# Tuning a nanobody against a BolA-like protein

The target is a BolA-like protein from Eutreptiella gymnastica. Its binding site spans a helical face and the neighbouring strand.

Target sequence: MATTAELIDRMGDENTFKVMFQEKLEAKHVEVANQSGACTGMKLDVLVVSDLFEGKKVIDRQRMVNAVVADQLADGTIHALTIKTKTVEQWEKMQAEKSS

Starting nanobody: QVQLQESGGGLVQAGGSLRLSCAASGSISSNYTIGWYRQAPGKEREFVAGISSGGSTEYADSVKGRFTISRDNAKNTVYLQMNSLKPEDTAVYYCAVSDYDPDIPLDDDAEITFYWGQGTQVTVSS

Backbone model:
């Protein structure tokens, strides 16, 4: 059961990681959700939108995202990471389709 | 809910060999890939080798011909045989489990979850 202080810490963690992904991957858009529910290590769900993914296999894009948080993976802060990646072109097409 | 236990790291002279092990337990689907990654100080974590549940293997160019990945499905254990080790192979080696299946075509909307181990140090002295 999360206290108010713990909820504020989660929101700060999500923002911190969002900035890290934005800077390291030159991302146009990032969504980070801390899905941890208990006393275990952090489980993050991440969407990253970047031109750096153009021409790369999905698994290689996933590896690029993992590399950004390598220190947090090494010290156990992040236990699991669920990753979705898109190019900017893919993202813009999806946003245009939602608006029509 | 997935636990990973790496072992087999250590100090070895250049030209030597080590065998790393990664035992996976917990709620793991039958369609999973186990891979090895490494990270040297001040560098990004890089892919080394991976093996699917069906036995398909993949290697980084820097280790082809020197490293061999294998798995023992009865033990849910994956091994990395590292031969002809070089000082540049010095790193912490991490095991990772993912729900990636290389036999299924991936689209750009693919969503992959990784579970990571704690790492095992490999030091290759000249």
């Amino acid at each position: 059961m999360a206290t108010t202080a713990e909820l504020i810490d989660r929101m700060g963690d999500e923002n911190t990681f969002k900035v890290m992904f934005q800077e390291k991957l030159e991302a146009k858009h990032v969504e980070v959700a801390n899905q941890s529910g208990a006393c275990t290590g952090m489980k993050l769900d991440v969407l990253v939108v970047s031109d750096l993914f153009e021409g790369k296999k999905v698994i290689d894009r996933q590896r690029m995202v993992n590399a950004v948080v390598a220190d947090q993976l090494a010290d156990g802060t992040i236990h699991a990471l669920t990753i979705k990646t898109k190019t900017v072109e893919q993202w813009e097409k999806m946003q245009a389709e939602k608006s029509s | 809910q997935v636990q990973l236990q790496e072992s087999g790291g250590g100090l070895v002279q250049a030209g030597g060999s080590l065998r790393l092990s990664c035992a996976a337990s917990g709620s793991i689907s039958s369609n999973y890939t186990i891979g090895w990654y490494r990270q040297a100080p001040g560098k990004e974590r890089e892919f080394v080798a991976g093996i699917s549940s069906g036995g398909s293997t993949e290697y980084a160019d820097s280790v082809k011909g020197r490293f061999t990945i294998s798995r023992d499905n009865a033990k849910n254990t994956v091994y990395l045989q590292m031969n002809s080790l070089k000082p540049e192979d010095t790193a912490v080696y991490y095991c990772a489990v993912s729900d990636y299946d290389p036999d299924i075509p991936l689209d750009d909307d693919a969503e992959i979850t990784f579970y990571w181990g704690q790492g095992t140090q490999v030091t290759v002295s000249s």

Numbering is sequential along each chain, without an antibody scheme. The binder's CDR3 loop, where every swap falls, pairs with the target's Leu81 and Ile83 backbone, while its framework meets the target's Arg63, Asn66 and Ala74. All structures and binding changes here are predictions, not measurements.

## 1. Asp107Glu, Ala110Gly and Phe114Trp

Problem: What do these swaps do together to the starting design?

Solution: They are predicted to be strongly beneficial, making this mutant the running best. Positions 107 and 110 only graze the target, before and after. Trp114 keeps phenylalanine's contacts with the target's Gln62 and Ile83 and its backbone bond to Leu81, and also reaches Ile59 and Asn66 and hydrogen-bonds to Gln62. The larger ring plausibly helps, though no swap is isolated.

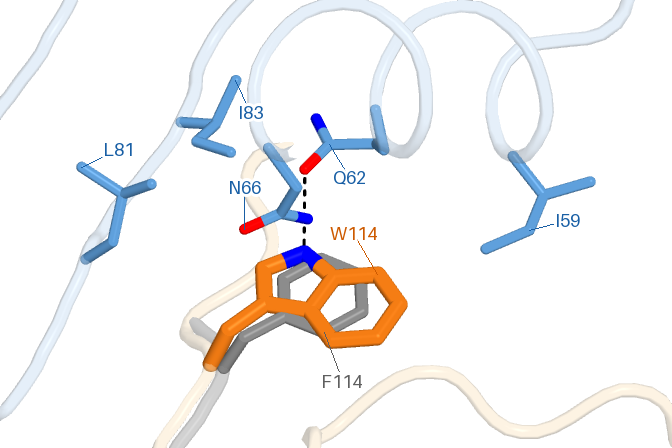
Phe114Trp, old side chain gray and new orange, beside the target's Ile59, Gln62, Asn66, Leu81 and Ile83 in blue. These views use one predicted model apiece and draw its polar contacts as dashes; the text counts only contacts that most of the models share.

## 2. Trp114Met

Problem: Can methionine replace tryptophan?

Solution: The swap is predicted to be strongly deleterious. No reliable pose emerges, suggesting that a flexible chain cannot replace the broad ring lying between the target's helix and strand.

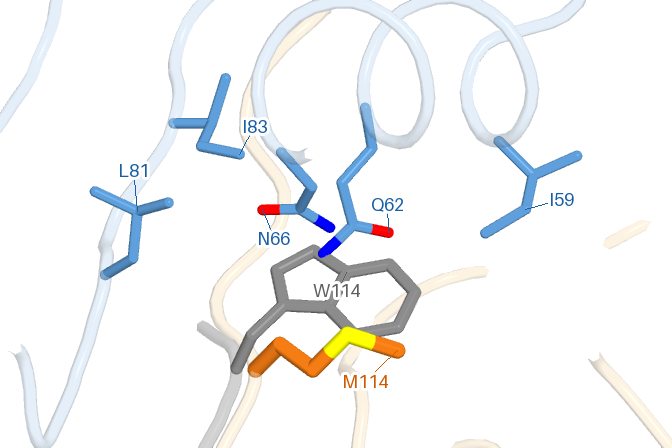
Trp114Met with the target's Ile59, Gln62, Asn66 and Ile83.

## 3. Asp108Tyr

Problem: What happens when an acid becomes aromatic?

Solution: This is predicted to be beneficial and is carried forward. In the running best, Asp108 only skims the target's Val58, Arg61, Thr85 and Gln90. Tyrosine rests against Val58, as the binder's Tyr100 and Ile104 now do, and its Leu106 backbone bonds to the target's Arg61. Covering the nonpolar valine probably helps.

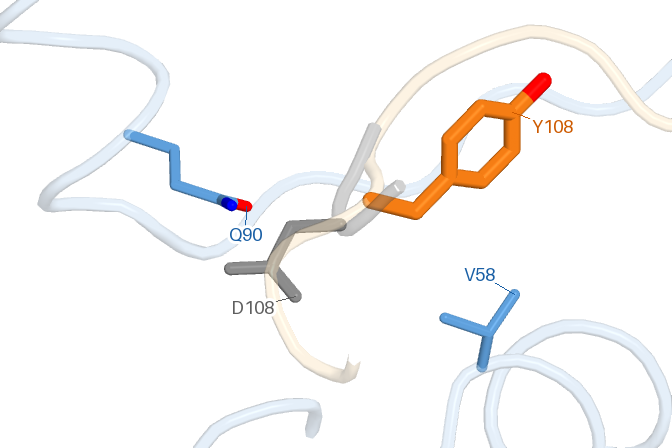
Asp108Tyr with the target's Val58 and Gln90.

## 4. Glu111Pro

Problem: How does proline fare opposite the target's strand?

Solution: Predicted to be beneficial, this mutant becomes the running best. Glutamate touches the target's Thr82 and Lys84, proline only Lys84, and the binder's Tyr100 leaves the target's Val58. The contacts do not explain the gain; proline may hold the loop in a suitable shape.

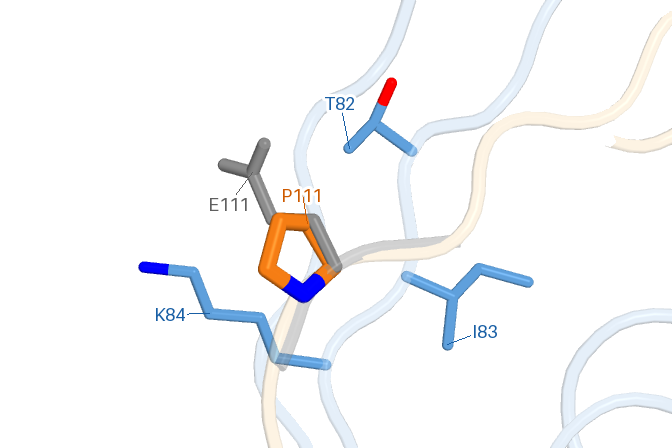
Glu111Pro with the target's Thr82, Ile83 and Lys84.

## 5. Tyr100Asp, Pro111Thr and Ile112Phe

Problem: What follows from these combined swaps?

Solution: The combination is predicted to be strongly deleterious. Thr111 still meets the target's Lys84 and Phe112 adds Val58, but position 100 loses Ile59. The binder's Tyr37 also leaves the target's Arg63. No single swap can be blamed from this mutant alone.

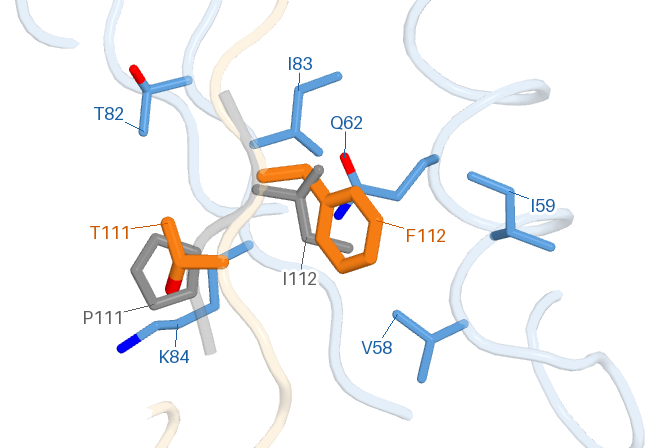
Ile112Phe and Pro111Thr with the target's Val58, Gln62 and Lys84.

## 6. Trp114Gln

Problem: Does a polar amide suit position 114?

Solution: Glutamine is predicted to be strongly deleterious. The backbone bond to the target's Leu81 survives, but the ring's contacts vanish and the framework contacts shift. Hydrogen-bonding capacity alone appears insufficient.

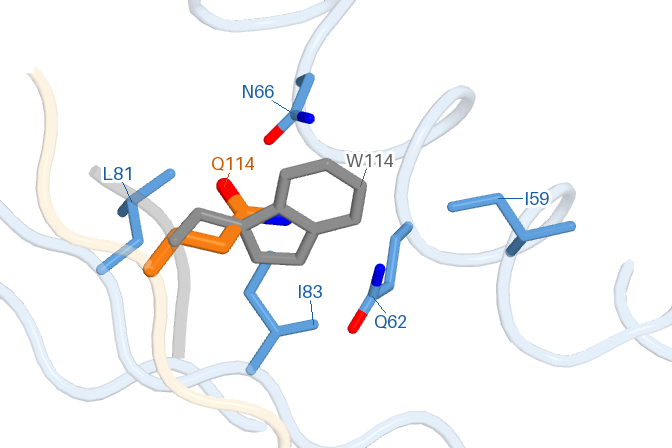
Trp114Gln with the target's Gln62, Asn66 and Leu81.

## 7. Tyr100Arg, Glu107Asp and Trp114Phe

Problem: How does arginine fare alongside two reversions?

Solution: Together they are predicted to be strongly deleterious. With no dependable pose, the causes cannot be separated. The replaced residues had met the target's Ile59 (Tyr100), Gln90 (the Glu107 backbone) and both helix and strand (Trp114).

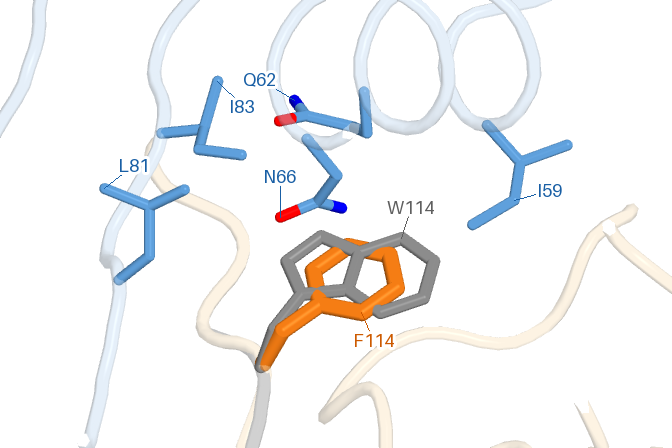
Trp114Phe with the target's Ile59, Gln62, Asn66 and Ile83.

## 8. Trp114Asp

Problem: What does a negative charge do here?

Solution: Its effect is predicted to be strongly deleterious, and the pose is uncertain. Aspartate is short and costly to bury, so it probably suits the target's Ile59 and Ile83 poorly.

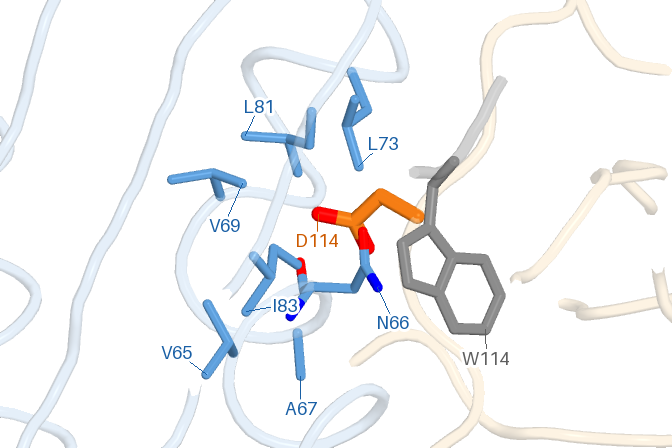
Trp114Asp laid onto the earlier design's pose, with the target's Asn66, Leu81 and Ile83.

## 9. Ile104Phe, Asp109Leu and Trp114Ser

Problem: What do two nonpolar swaps and a serine achieve?

Solution: This mutant is predicted to be strongly deleterious and has no trustworthy pose. It alters the binder's contact with the target's Val58, removes the acid paired with Lys86 and discards the tryptophan ring. Any could contribute.

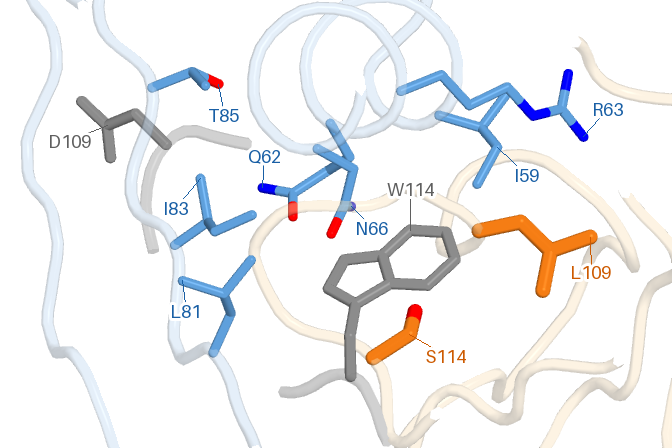
Trp114Ser and Asp109Leu laid onto the earlier design's pose, with the target's Gln62, Asn66, Ile83 and Thr85.

## 10. Tyr108Met

Problem: Can methionine stand in for tyrosine?

Solution: The change is predicted to be deleterious. Met108 merely brushes the target's Val58, the binder's Ile104 loses that valine, and its Glu107 and Asp109 lose the target's Gln90. A rigid ring may support the loop better.

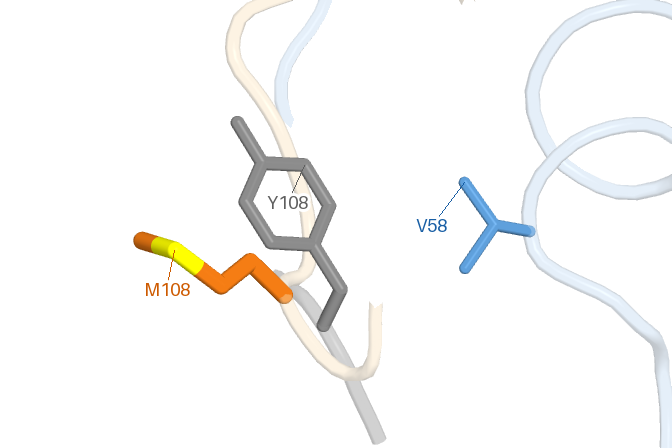
Tyr108Met with the target's Val58.

## 11. Pro111Tyr

Problem: What does a large ring do at position 111?

Solution: Tyrosine is predicted to be deleterious, although it adds the target's Thr82 and Ile83 to the Lys84 contact. Backbone shape may matter more here than coverage.

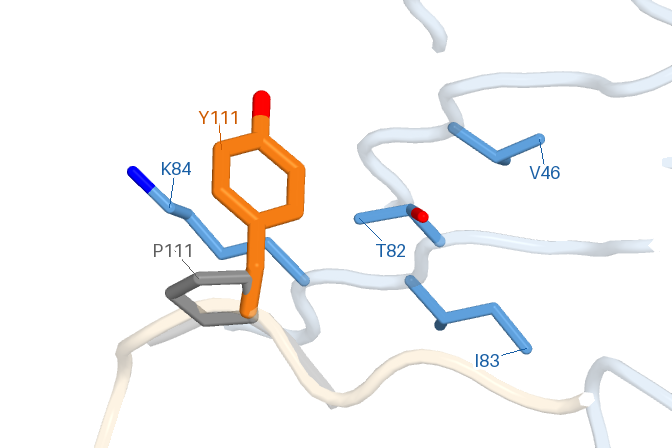
Pro111Tyr with the target's Thr82, Ile83 and Lys84.

## 12. Gly110Gln

Problem: What happens when position 110 gains a side chain?

Solution: The result is predicted to be deleterious. Both residues only graze the target's Gln62, Ile83 and Lys84. The binder's Tyr108 gains the target's Arg61, but neighbouring residues lose contacts with Val58 and Gln90. Glycine may permit a bend that glutamine resists.

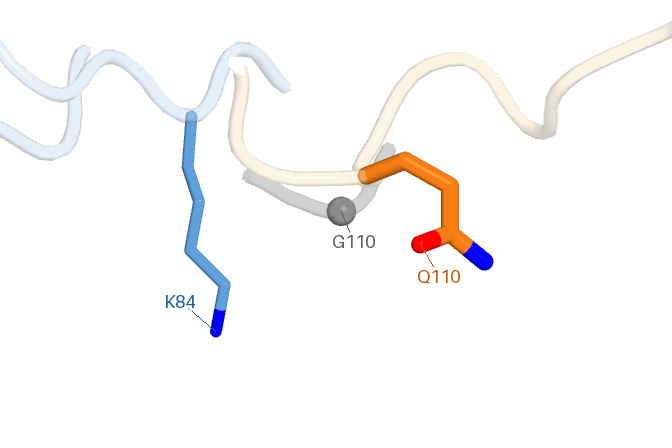
Gly110Gln with the target's Lys84.

## 13. Pro111Ile

Problem: Is isoleucine a substitute for proline?

Solution: It is predicted to be strongly deleterious. Contact with the target's Lys84 remains, but the binder's Ile104 and Tyr108 leave the target's Val58, and the backbone bond to Gln90 disappears. This again suggests that proline organizes the loop.

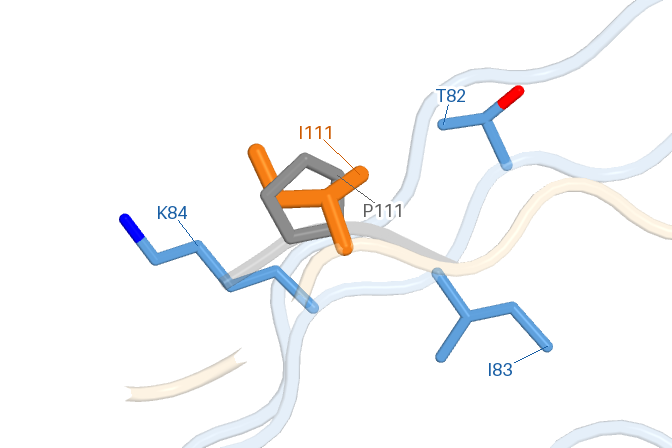
Pro111Ile with the target's Thr82, Ile83 and Lys84.

## 14. Tyr100Asp

Problem: What does this swap do alone?

Solution: Even alone, it is predicted to be strongly deleterious. Tyrosine covers the target's Ile59, which aspartate hardly reaches. Losing this nonpolar contact could also account for the outcome of mutant 5.

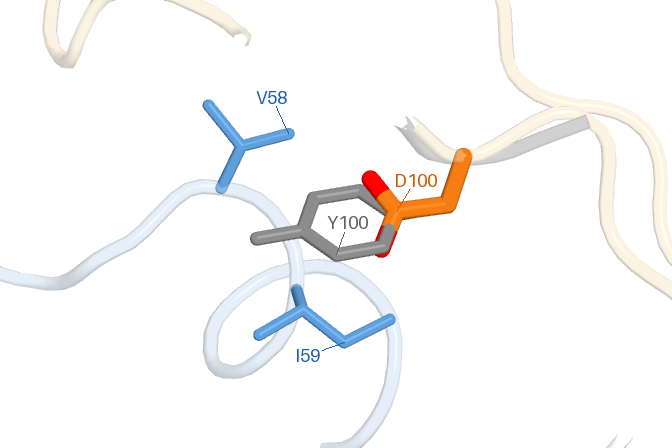
Tyr100Asp with the target's Val58 and Ile59.

## 15. Trp114Thr

Problem: How does a small, branched residue fare?

Solution: Threonine is predicted to be deleterious. It keeps only the backbone bond to the target's Leu81. New contacts elsewhere, including the binder's Tyr100 with the target's Val58, may explain why it costs less than glutamine.

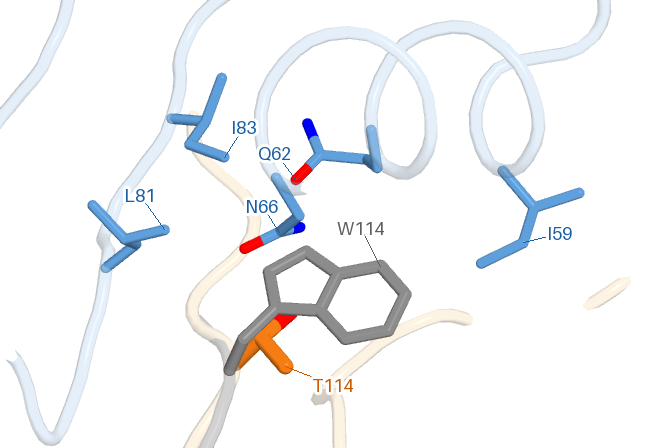
Trp114Thr with the target's Ile59, Gln62, Leu81 and Ile83.

## 16. Thr113His

Problem: What does histidine do at position 113?

Solution: The swap is predicted to be beneficial and is kept. Threonine's hydrogen bond to the target's Thr82 gives way to packing by the histidine ring, and the binder's Arg45 gains the target's Leu73. The broader surface may outweigh the lost bond.

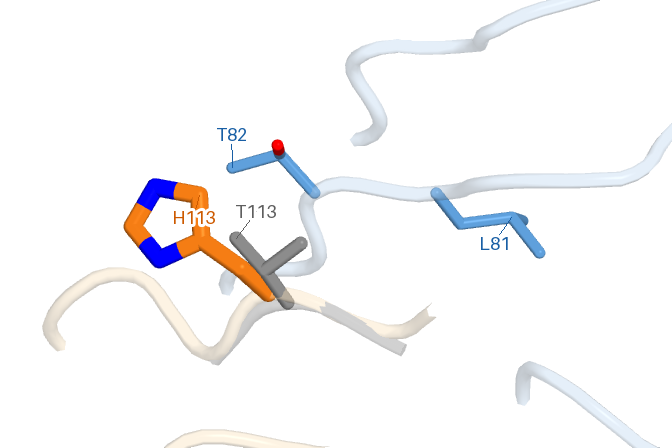
Thr113His with the target's Leu81 and Thr82.

## What this target wants

Mutant 16 is the best overall, predicted to bind far better than the start. It carries Asp107Glu, Asp108Tyr, Ala110Gly, Glu111Pro, Thr113His and Phe114Trp.

Final sequence: QVQLQESGGGLVQAGGSLRLSCAASGSISSNYTIGWYRQAPGKEREFVAGISSGGSTEYADSVKGRFTISRDNAKNTVYLQMNSLKPEDTAVYYCAVSDYDPDIPLEYDGPIHWYWGQGTQVTVSS

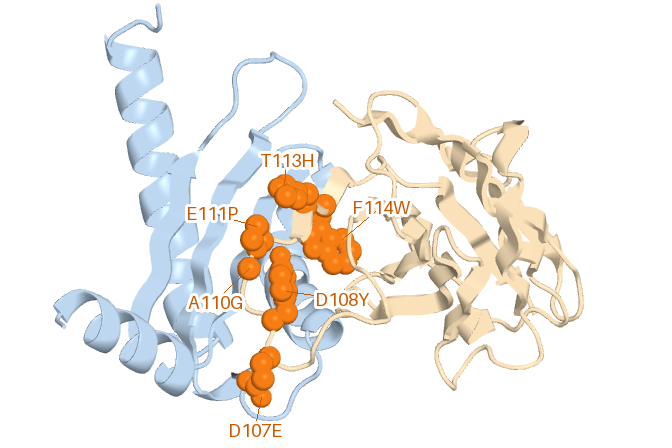
The final complex, target pale blue and binder pale orange, with side chains that differ from the start as orange spheres.

The predictions favor tryptophan at binder position 114, spanning the target's Ile59, Gln62, Asn66 and Ile83, with tyrosines at 100 and 108 covering the target's Ile59 and Val58. They favor histidine at 113 against the target's Thr82, and Gly110 and Pro111, probably for loop shape.

The final model also retains backbone pairing with the target's strand, the binder's Asp109 and Glu58 salt bridges to the target's Lys86 and Arg63, and its Trp116 against the target's Asn66 and Leu73. These are not tested in isolation.

The predictions argue against smaller residues at binder position 114, aspartate at 100, methionine at 108, glutamine at 110, and tyrosine or isoleucine at 111, even where a swap adds contacts.